The target here is a putative pre-16S rRNA nuclease from Eubacteriales, and the patch to be covered poses a mixed chemical problem. Much of it is oily, which calls for a binder that buries greasy side chains. Yet charged and polar groups surround and interrupt that oily ground, and each may need a partner or at least room. The binder is a 71-residue minibinder that meets the target with two helices.

The structures and binding outcomes below all come from a prediction model, not from experiments, so whether any of these designs really binds is unknown.

Target sequence: MKIMSVDYGDRRTGIALSDIRGILASPLTVIKESYQPKLAKEIVSLAVDNDVKTVVIGLPRNMDGSYGYRCDECKSLGEAISNINAELNICFEDERLTTVIAHNVLSENNVRGKKRKDTVDAVSAVMILQSYLDKNK
Starting design: NETEEERRERRERREMYLILFEAFTEIGDSFEERRERGELAELSPEEQEEALREFYHMRDLTRAQYLALLQ

In silico complex, binder last:
Amino acid sequence: MKIMSVDYGDRRTGIALSDIRGILASPLTVIKESYQPKLAKEIVSLAVDNDVKTVVIGLPRNMDGSYGYRCDECKSLGEAISNINAELNICFEDERLTTVIAHNVLSENNVRGKKRKDTVDAVSAVMILQSYLDKNK
Amino acid sequence: NETEEERRERRERREMYLILFEAFTEIGDSFEERRERGELAELSPEEQEEALREFYHMRDLTRAQYLALLQ
Repeated sequence: MKIMSVDYGDRRTGIALSDIRGILASPLTVIKESYQPKLAKEIVSLAVDNDVKTVVIGLPRNMDGSYGYRCDECKSLGEAISNINAELNICFEDERLTTVIAHNVLSENNVRGKKRKDTVDAVSAVMILQSYLDKNK
Repeated sequence: NETEEERRERRERREMYLILFEAFTEIGDSFEERRERGELAELSPEEQEEALREFYHMRDLTRAQYLALLQ
């Protein structure tokens, strides 16, 4: 049983995947899609292909700890995924301040190479998933 | 007897973990510099220490995965 996380972004959405024991998170891919219904279909396809039963969607936080403006959109994405495949368990994980800080650090740096950029763009999804996995030890 | 596709996937995973190791190293080092400059006032000292521990834990995990795939 694997667990997937989603760091939903306006143009790029980071996806991470756990190992089968639910111990370690690693990047899976970055989906470049702005249209939420198509994004939801792509996420469901990835979840099915990877034997995922739980999808963890990050709820964005600002540096001051308040919820970011995309929280309603994240909940809407969860609904869209559920409508396509009701067997997927949708969970939400509040973005930790450490994840926000990591994202800000990486955003300030110049990242060269498409493969490197895609992996770096999935770092937030990895941190979201690892936080979720660690809480359920 | 690894297939050609399996070798490609292993190389791709290895490169991915190297990139992650470098990313978490950079995050931890940048966070430490900000801490030394007093730029983390929104976090308590305990929160700062926990954050740094998490960043370097992720660095060490990703390094271990990279090394495991060198074999």

In the starting model, helix 1 of the binder runs along the target's V105, L106, R116, T119 and V123, while helix 2 covers T98, M127, Q130 and L24. Each trial edits the best design so far, called the template.

### Trial 1: Y17F

Is the binder worse at binding with Y17F than the template, here the starting design? No, it is predicted to be better. Position 17 is on helix 1, where Y17 packs against the target's S26, and F17 does the same. The edit removes only a hydroxyl that had no modelled hydrogen bond to the target, so shedding an unpaired polar group may be what helps. F17 joins the template.

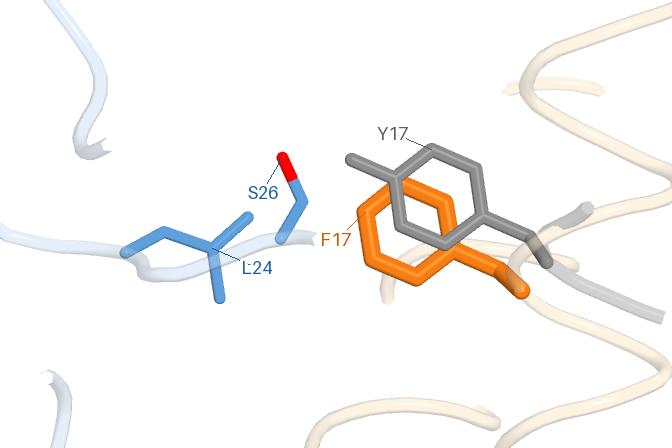
Y17F on the binder, with the old side chain in gray, the new one in orange, and target residues L24 and S26 in blue. These views use one predicted model apiece and draw its polar contacts as dashes; the description keeps to bonds found in a majority of the models.

### Trial 2: I19F

Could I19F, also on helix 1, hurt the interaction with the target? Yes, and the predicted loss is large. I19 packs on the target's R116 and T119, and F19 still reaches both. Nearby, however, the binder's L20 lets go of T119. New contacts from E26 to N109 and E42 to M63 don't make up for it. The larger ring may be crowding its surroundings. The template keeps I19.

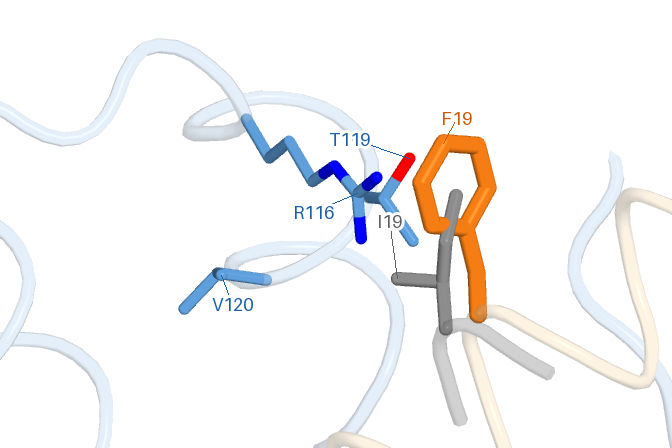
I19F on the binder, beside target residues R116, T119 and V120.

### Trial 3: F55K

Claim: F55K makes a better binder than the template. Agree or disagree? Disagree; it is predicted to be far worse. F55, on helix 2, nestles among the target's T98, I101 and M127. K55 has no reliably modelled position there. A charged side chain is a poor replacement for an aromatic one on oily ground, which probably accounts for the drop. F55 stays.

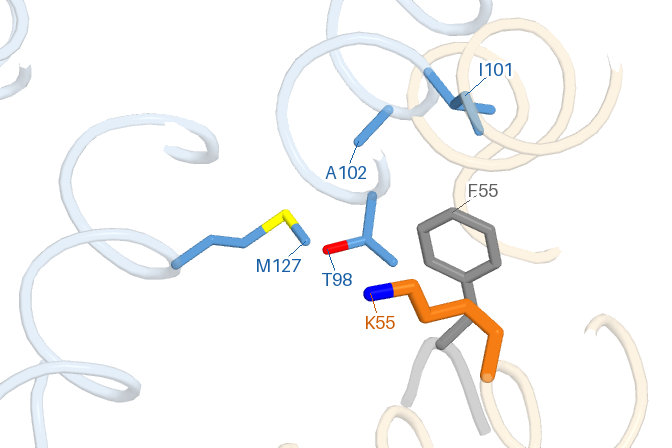
F55K on the binder, laid onto the template's pose, near target residues T98, I101, A102 and M127.

### Trial 4: F17H with S30W

Does the template gain or lose affinity when F17H and S30W are made together on helix 1? Neither; the predicted affinity is about the same. H17 swaps packing on the target's S26 for a hydrogen bond to it, and W30 rests on V105 just as S30 did. Since the edits came as a pair, a small gain from one could be hiding a small loss from the other. Neither is carried forward.

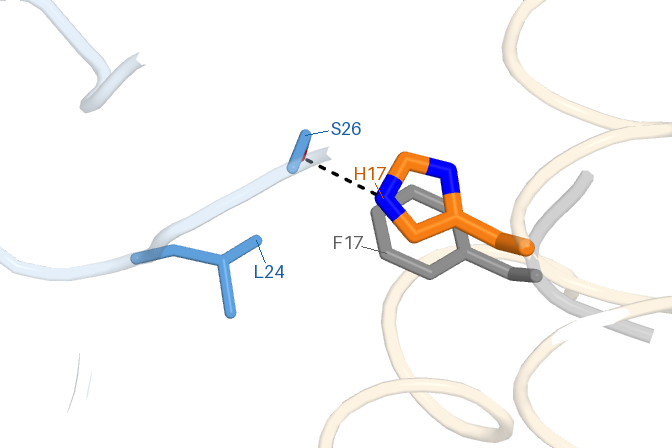
F17H on the binder, next to target residues L24 and S26.

### Trial 5: F17T with A23P

Assume F17T and A23P were introduced together. Is binding predicted to drop? Yes, by a large margin. F17 had packed on the target's S26, and A23 had only grazed L106 and V123; neither replacement has a dependable modelled contact. Proline tends to disrupt a helix, and position 23 lies within helix 1, so A23P is a plausible culprit, but the pair can't be separated here. The template is unchanged.

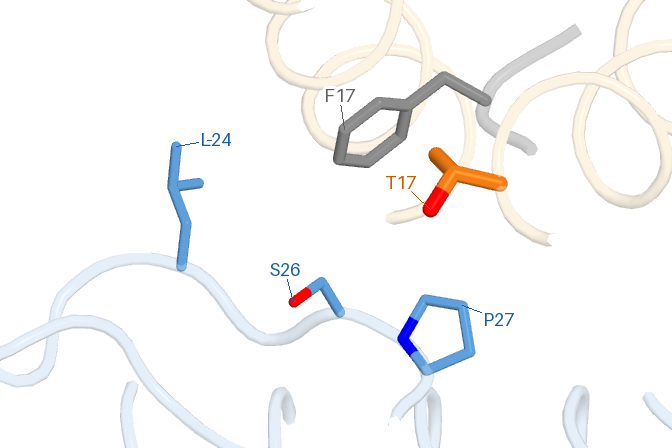
F17T on the binder, near target residues L24, S26 and P27.

### Trial 6: H57Y

If we make H57Y on helix 2, do we lose affinity? No, the prediction is that we gain it. H57 has no lasting contact with the target, whereas Y57 forms a hydrogen bond to the target's D134. Giving that acidic residue a polar partner is the likeliest reason for the improvement. Y57 joins F17 in the template.

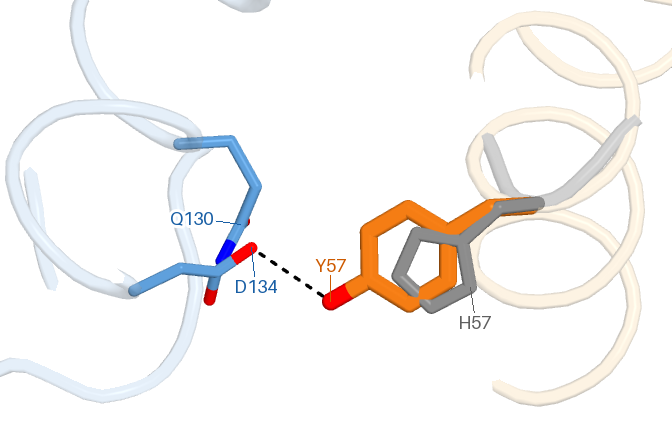
H57Y on the binder, facing target residues Q130 and D134.

### Trial 7: R11L with T62Y

Is the template a stronger binder than its R11L, T62Y variant? No, the variant is predicted to be better. On helix 1, position 11 touches nothing on the target before or after. On helix 2, T62 was idle too, but Y62 packs on the target's L24 and V126 and hydrogen-bonds to the backbone of A25. The binder's M58 also picks up M127, while F17 gives up S26. The new contacts point towards Y62, though no trial tests it without L11. Both edits are carried forward.

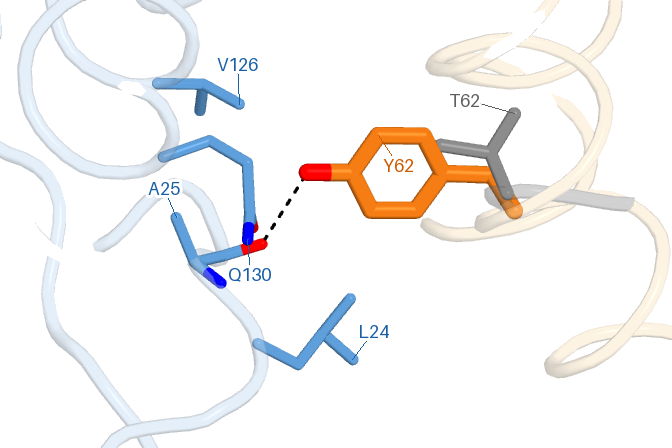
T62Y on the binder, among target residues L24, A25, V126 and Q130.

### Trial 8: I19F again

The template has changed, so I19F gets a second look: is it likely to hurt the interaction now? Yes, the variant is again predicted to be worse, though not by the large margin seen before. F19 keeps its packing on the target's T119 but loses R116, and the binder's E22 loses its salt bridge with that same arginine. The bulkier ring again seems to disturb its neighbors. I19 remains.

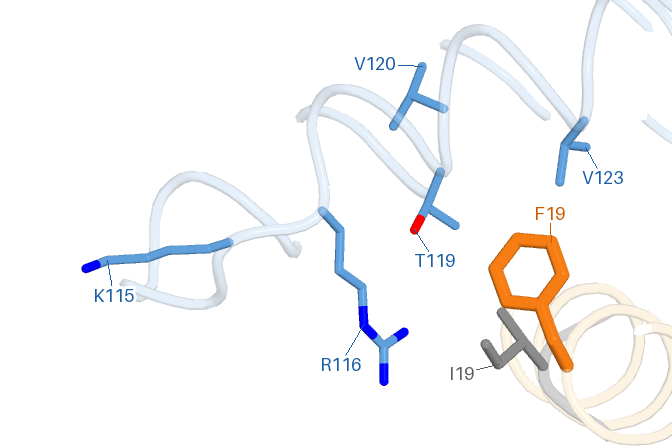
I19F on the updated binder, with target residues K115, R116, T119, V120 and V123.

### Trial 9: I19H with F31V

Claim: I19H and F31V together improve on the template. Agree or disagree? Disagree; the pair is predicted to bind worse. H19 leaves the target's R116 and T119 to pack on and hydrogen-bond to K117. V31, smaller than F31, only grazes I101 and V105. The binder's I27 and S30 also come away from V105, though F55 gains A102. Lost greasy contact is a reasonable explanation, but the shares of the two edits are unknown. Neither is kept.

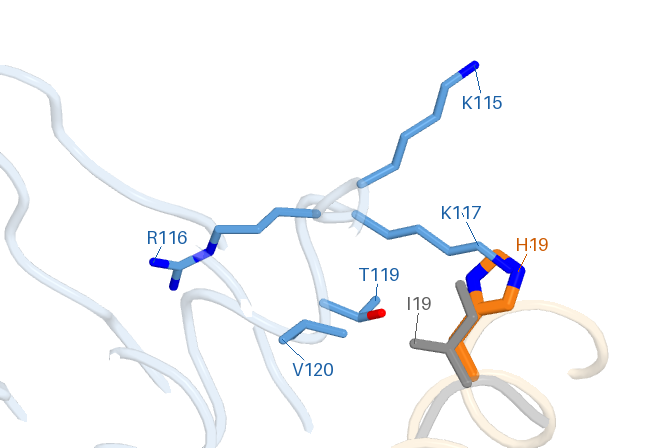
I19H on the binder, near target residues K115, R116, K117, T119 and V120.

### Trial 10: E12R with E26K

Do E12R and E26K, both on helix 1, gain or lose affinity for the target? Neither; affinity is predicted to hold about level. E12 had only brushed the target's K115, and R12 makes no firm contact. E26 had a hydrogen bond to N109, while K26 merely skims N109 and V105. That bond may therefore matter little, although the paired edit could be masking its loss. The template stays put.

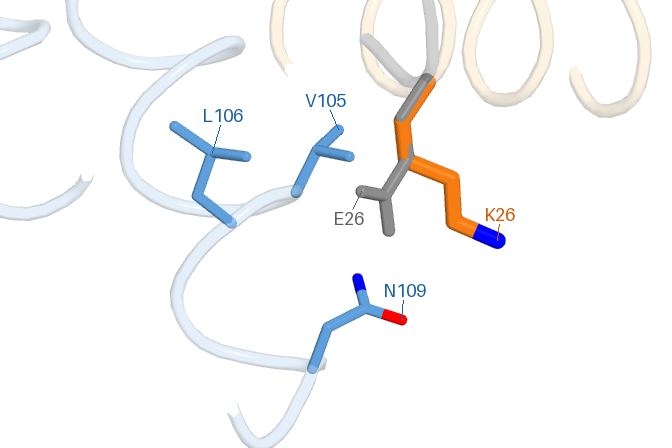
E26K on the binder, by target residues V105, L106 and N109.

### Trial 11: E47Q

Assume E47Q were introduced on helix 2. Is binding predicted to drop? No, it should stay about level. Neither E47 nor Q47 has a steady contact with the target, so removing this negative charge changes nothing visible at the interface. E47 stays in the template.

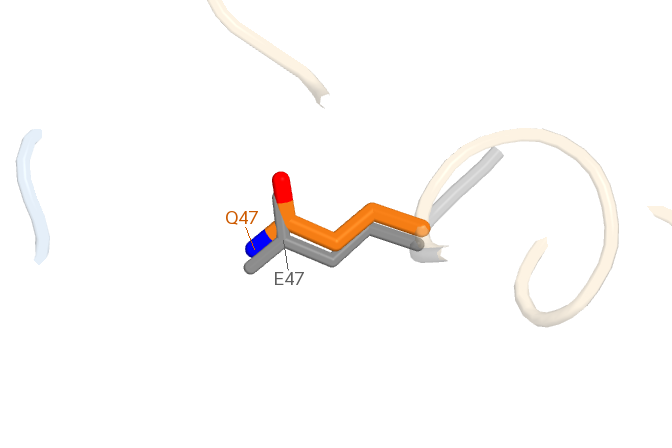
E47Q on the binder, a position with no target residue close enough to draw.

### Trial 12: S30A

If we make S30A on helix 1, is affinity lost? No, the model expects it to be kept at about the same level. S30 packs on the target's V105, and so does A30. The serine's hydroxyl has no modelled hydrogen bond to the target, so its removal probably costs little. The template retains S30.

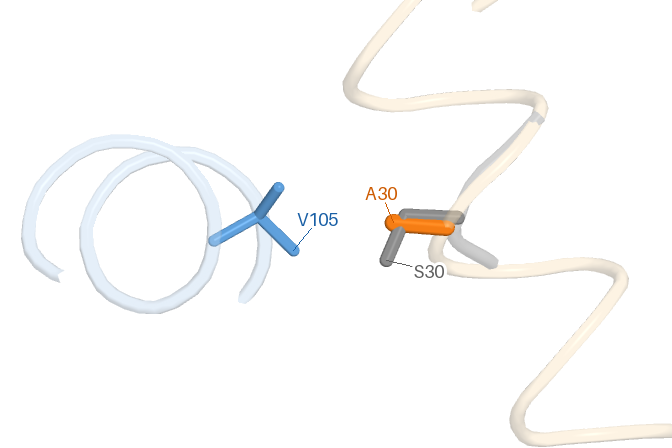
S30A on the binder, against target residue V105.

### Trial 13: E54D

Is the E54D variant worse at binding than the template? Yes, it is predicted to be worse. On helix 2, E54 has a salt bridge with the target's R96, along with packing on and a hydrogen bond to T98. D54 keeps the salt bridge and the packing but not the hydrogen bond. Aspartate carries the same charge on a shorter side chain, so reach is the probable problem. E54 stays.

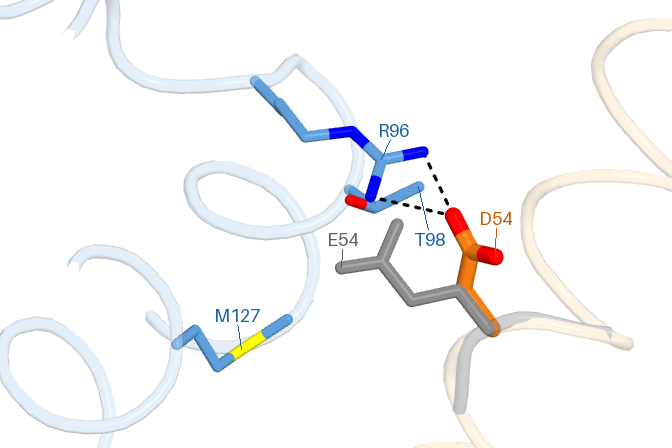
E54D on the binder, with target residues R96, T98 and M127.

### Trial 14: A23L

Is A23L, on helix 1, likely to hurt the interaction with the target? No, it is predicted to stay about the same. A23 barely meets the target's L106, while L23 packs on R116, T119 and V120, and the binder's I19 adds K115. In exchange, I27 and S30 lose their packing on V105. Gains and losses may simply cancel. The template keeps A23.

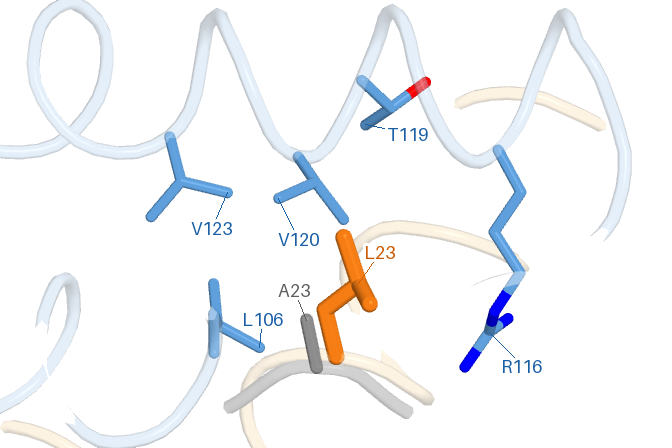
A23L on the binder, near target residues L106, R116, T119, V120 and V123.

### Trial 15: I19M with F24N

Claim: the I19M, F24N variant is a better binder than the template. Agree or disagree? Disagree; it is predicted to be far worse. Both positions are on helix 1. M19 holds the target's T119 but not R116. F24 had packed on V123 and M127, and N24 scarcely reaches M127. Putting a small polar group on an oily patch probably hurts, though M19 may share the blame. Neither edit is adopted.

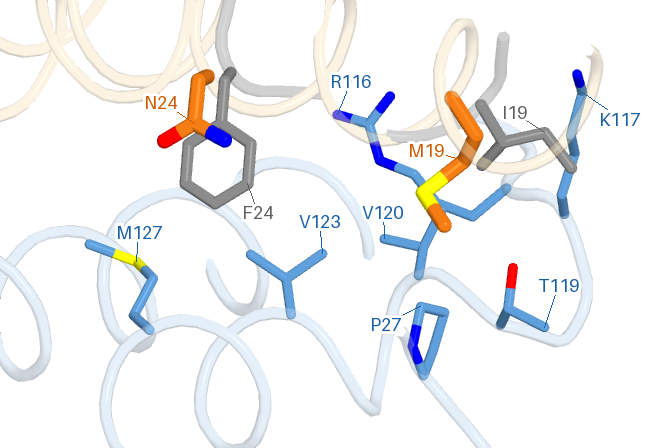
I19M and F24N on the binder, with target residues P27, R116, K117, T119, V120, V123 and M127.

### Trial 16: Y57F

Does Y57F, on helix 2, gain or lose affinity compared with the template? It loses affinity, by the model's reckoning. Y57 hydrogen-bonds to the target's D134; F57 has no hydroxyl to do so and only skims that residue. The binder's M58 also loses M127. The missing hydroxyl is the simplest explanation, and it agrees with the earlier H57Y result. Y57 remains.

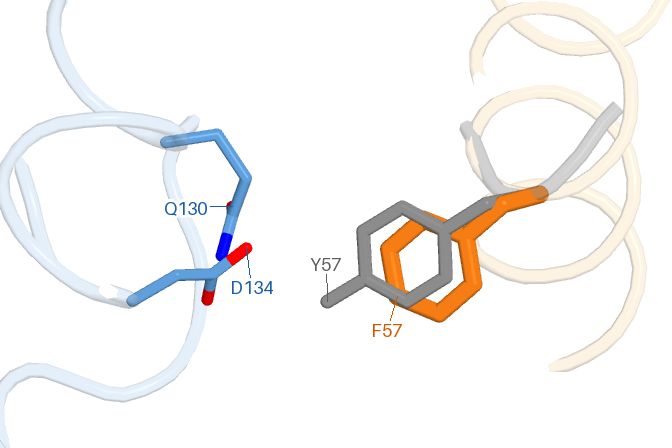
Y57F on the binder, facing target residues Q130 and D134.

### Trial 17: E12D

Assume E12D were introduced on helix 1. Would binding be predicted to drop? No, it is predicted to remain about level. E12 only brushes the target's K115, whereas D12 forms a salt bridge with it and a hydrogen bond through its own backbone. I19 also packs on K115. The contacts look richer, and they don't explain why the prediction fails to improve. E12 stays.

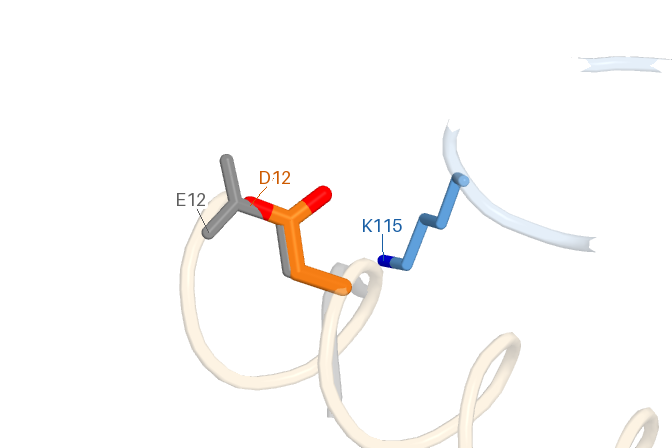
E12D on the binder, beside target residue K115.

### Trial 18: M16Q

If we make M16Q on helix 1, do we lose affinity? No, it is predicted to be kept, at about the template's level. M16 packs on the target's S26 and P27, and Q16 keeps only P27. The contact with S26 may contribute little from this position. The template keeps M16.

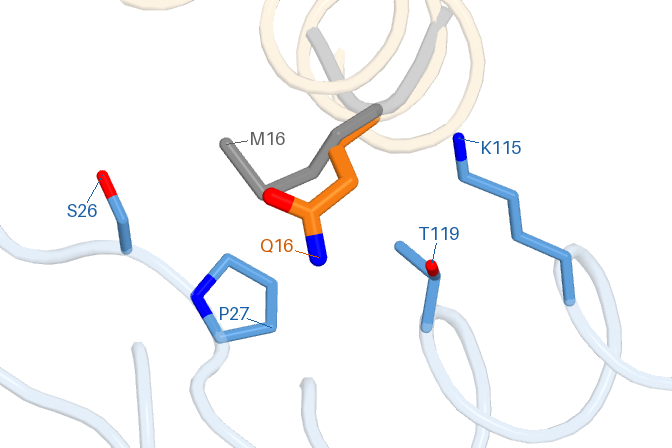
M16Q on the binder, near target residues S26, P27, K115 and T119.

### The best design

The overall best is the template from trial 7, which carries Y17F, H57Y, R11L and T62Y. It is predicted to bind far better than the starting design, with a confidently modelled interface.

Final design: NETEEERRERLERREMFLILFEAFTEIGDSFEERRERGELAELSPEEQEEALREFYYMRDLYRAQYLALLQ

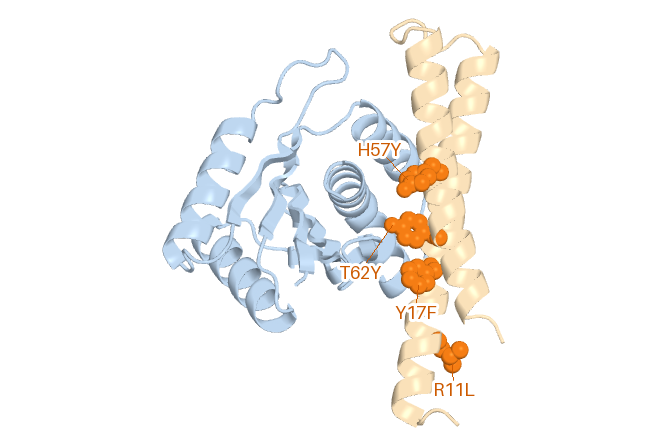
The whole complex, with the target in pale blue, the binder in pale orange, and the side chains that differ from the starting design as orange spheres.

### What this target wants from a binder

The predictions favor greasy side chains at the center of the interface. On helix 2, position 55 wants an aromatic such as F55 over the target's T98, I101 and M127, and not a lysine. On helix 1, position 19 favors isoleucine against R116 and T119: phenylalanine did worse in two templates, and histidine and methionine did worse in company with other edits. F24 and F31 also look worth keeping, with the same caution about paired edits.

Around that center, polar groups need to be well matched. Position 57 wants a tyrosine that can hydrogen-bond to D134, since both histidine and phenylalanine fall short. Position 54 wants a glutamate, long enough to serve both R96 and T98. Y62 looks valuable beside L24, A25 and V126, though it was only tried alongside R11L. At position 17, phenylalanine is favored over tyrosine.

Other positions are more forgiving. S30A, A23L, M16Q, E12D and E47Q all leave predicted binding about level, so extra contacts there don't guarantee a gain. What to avoid is charge or small polar groups on the oily patch, extra bulk at position 19 and, more tentatively, proline within helix 1.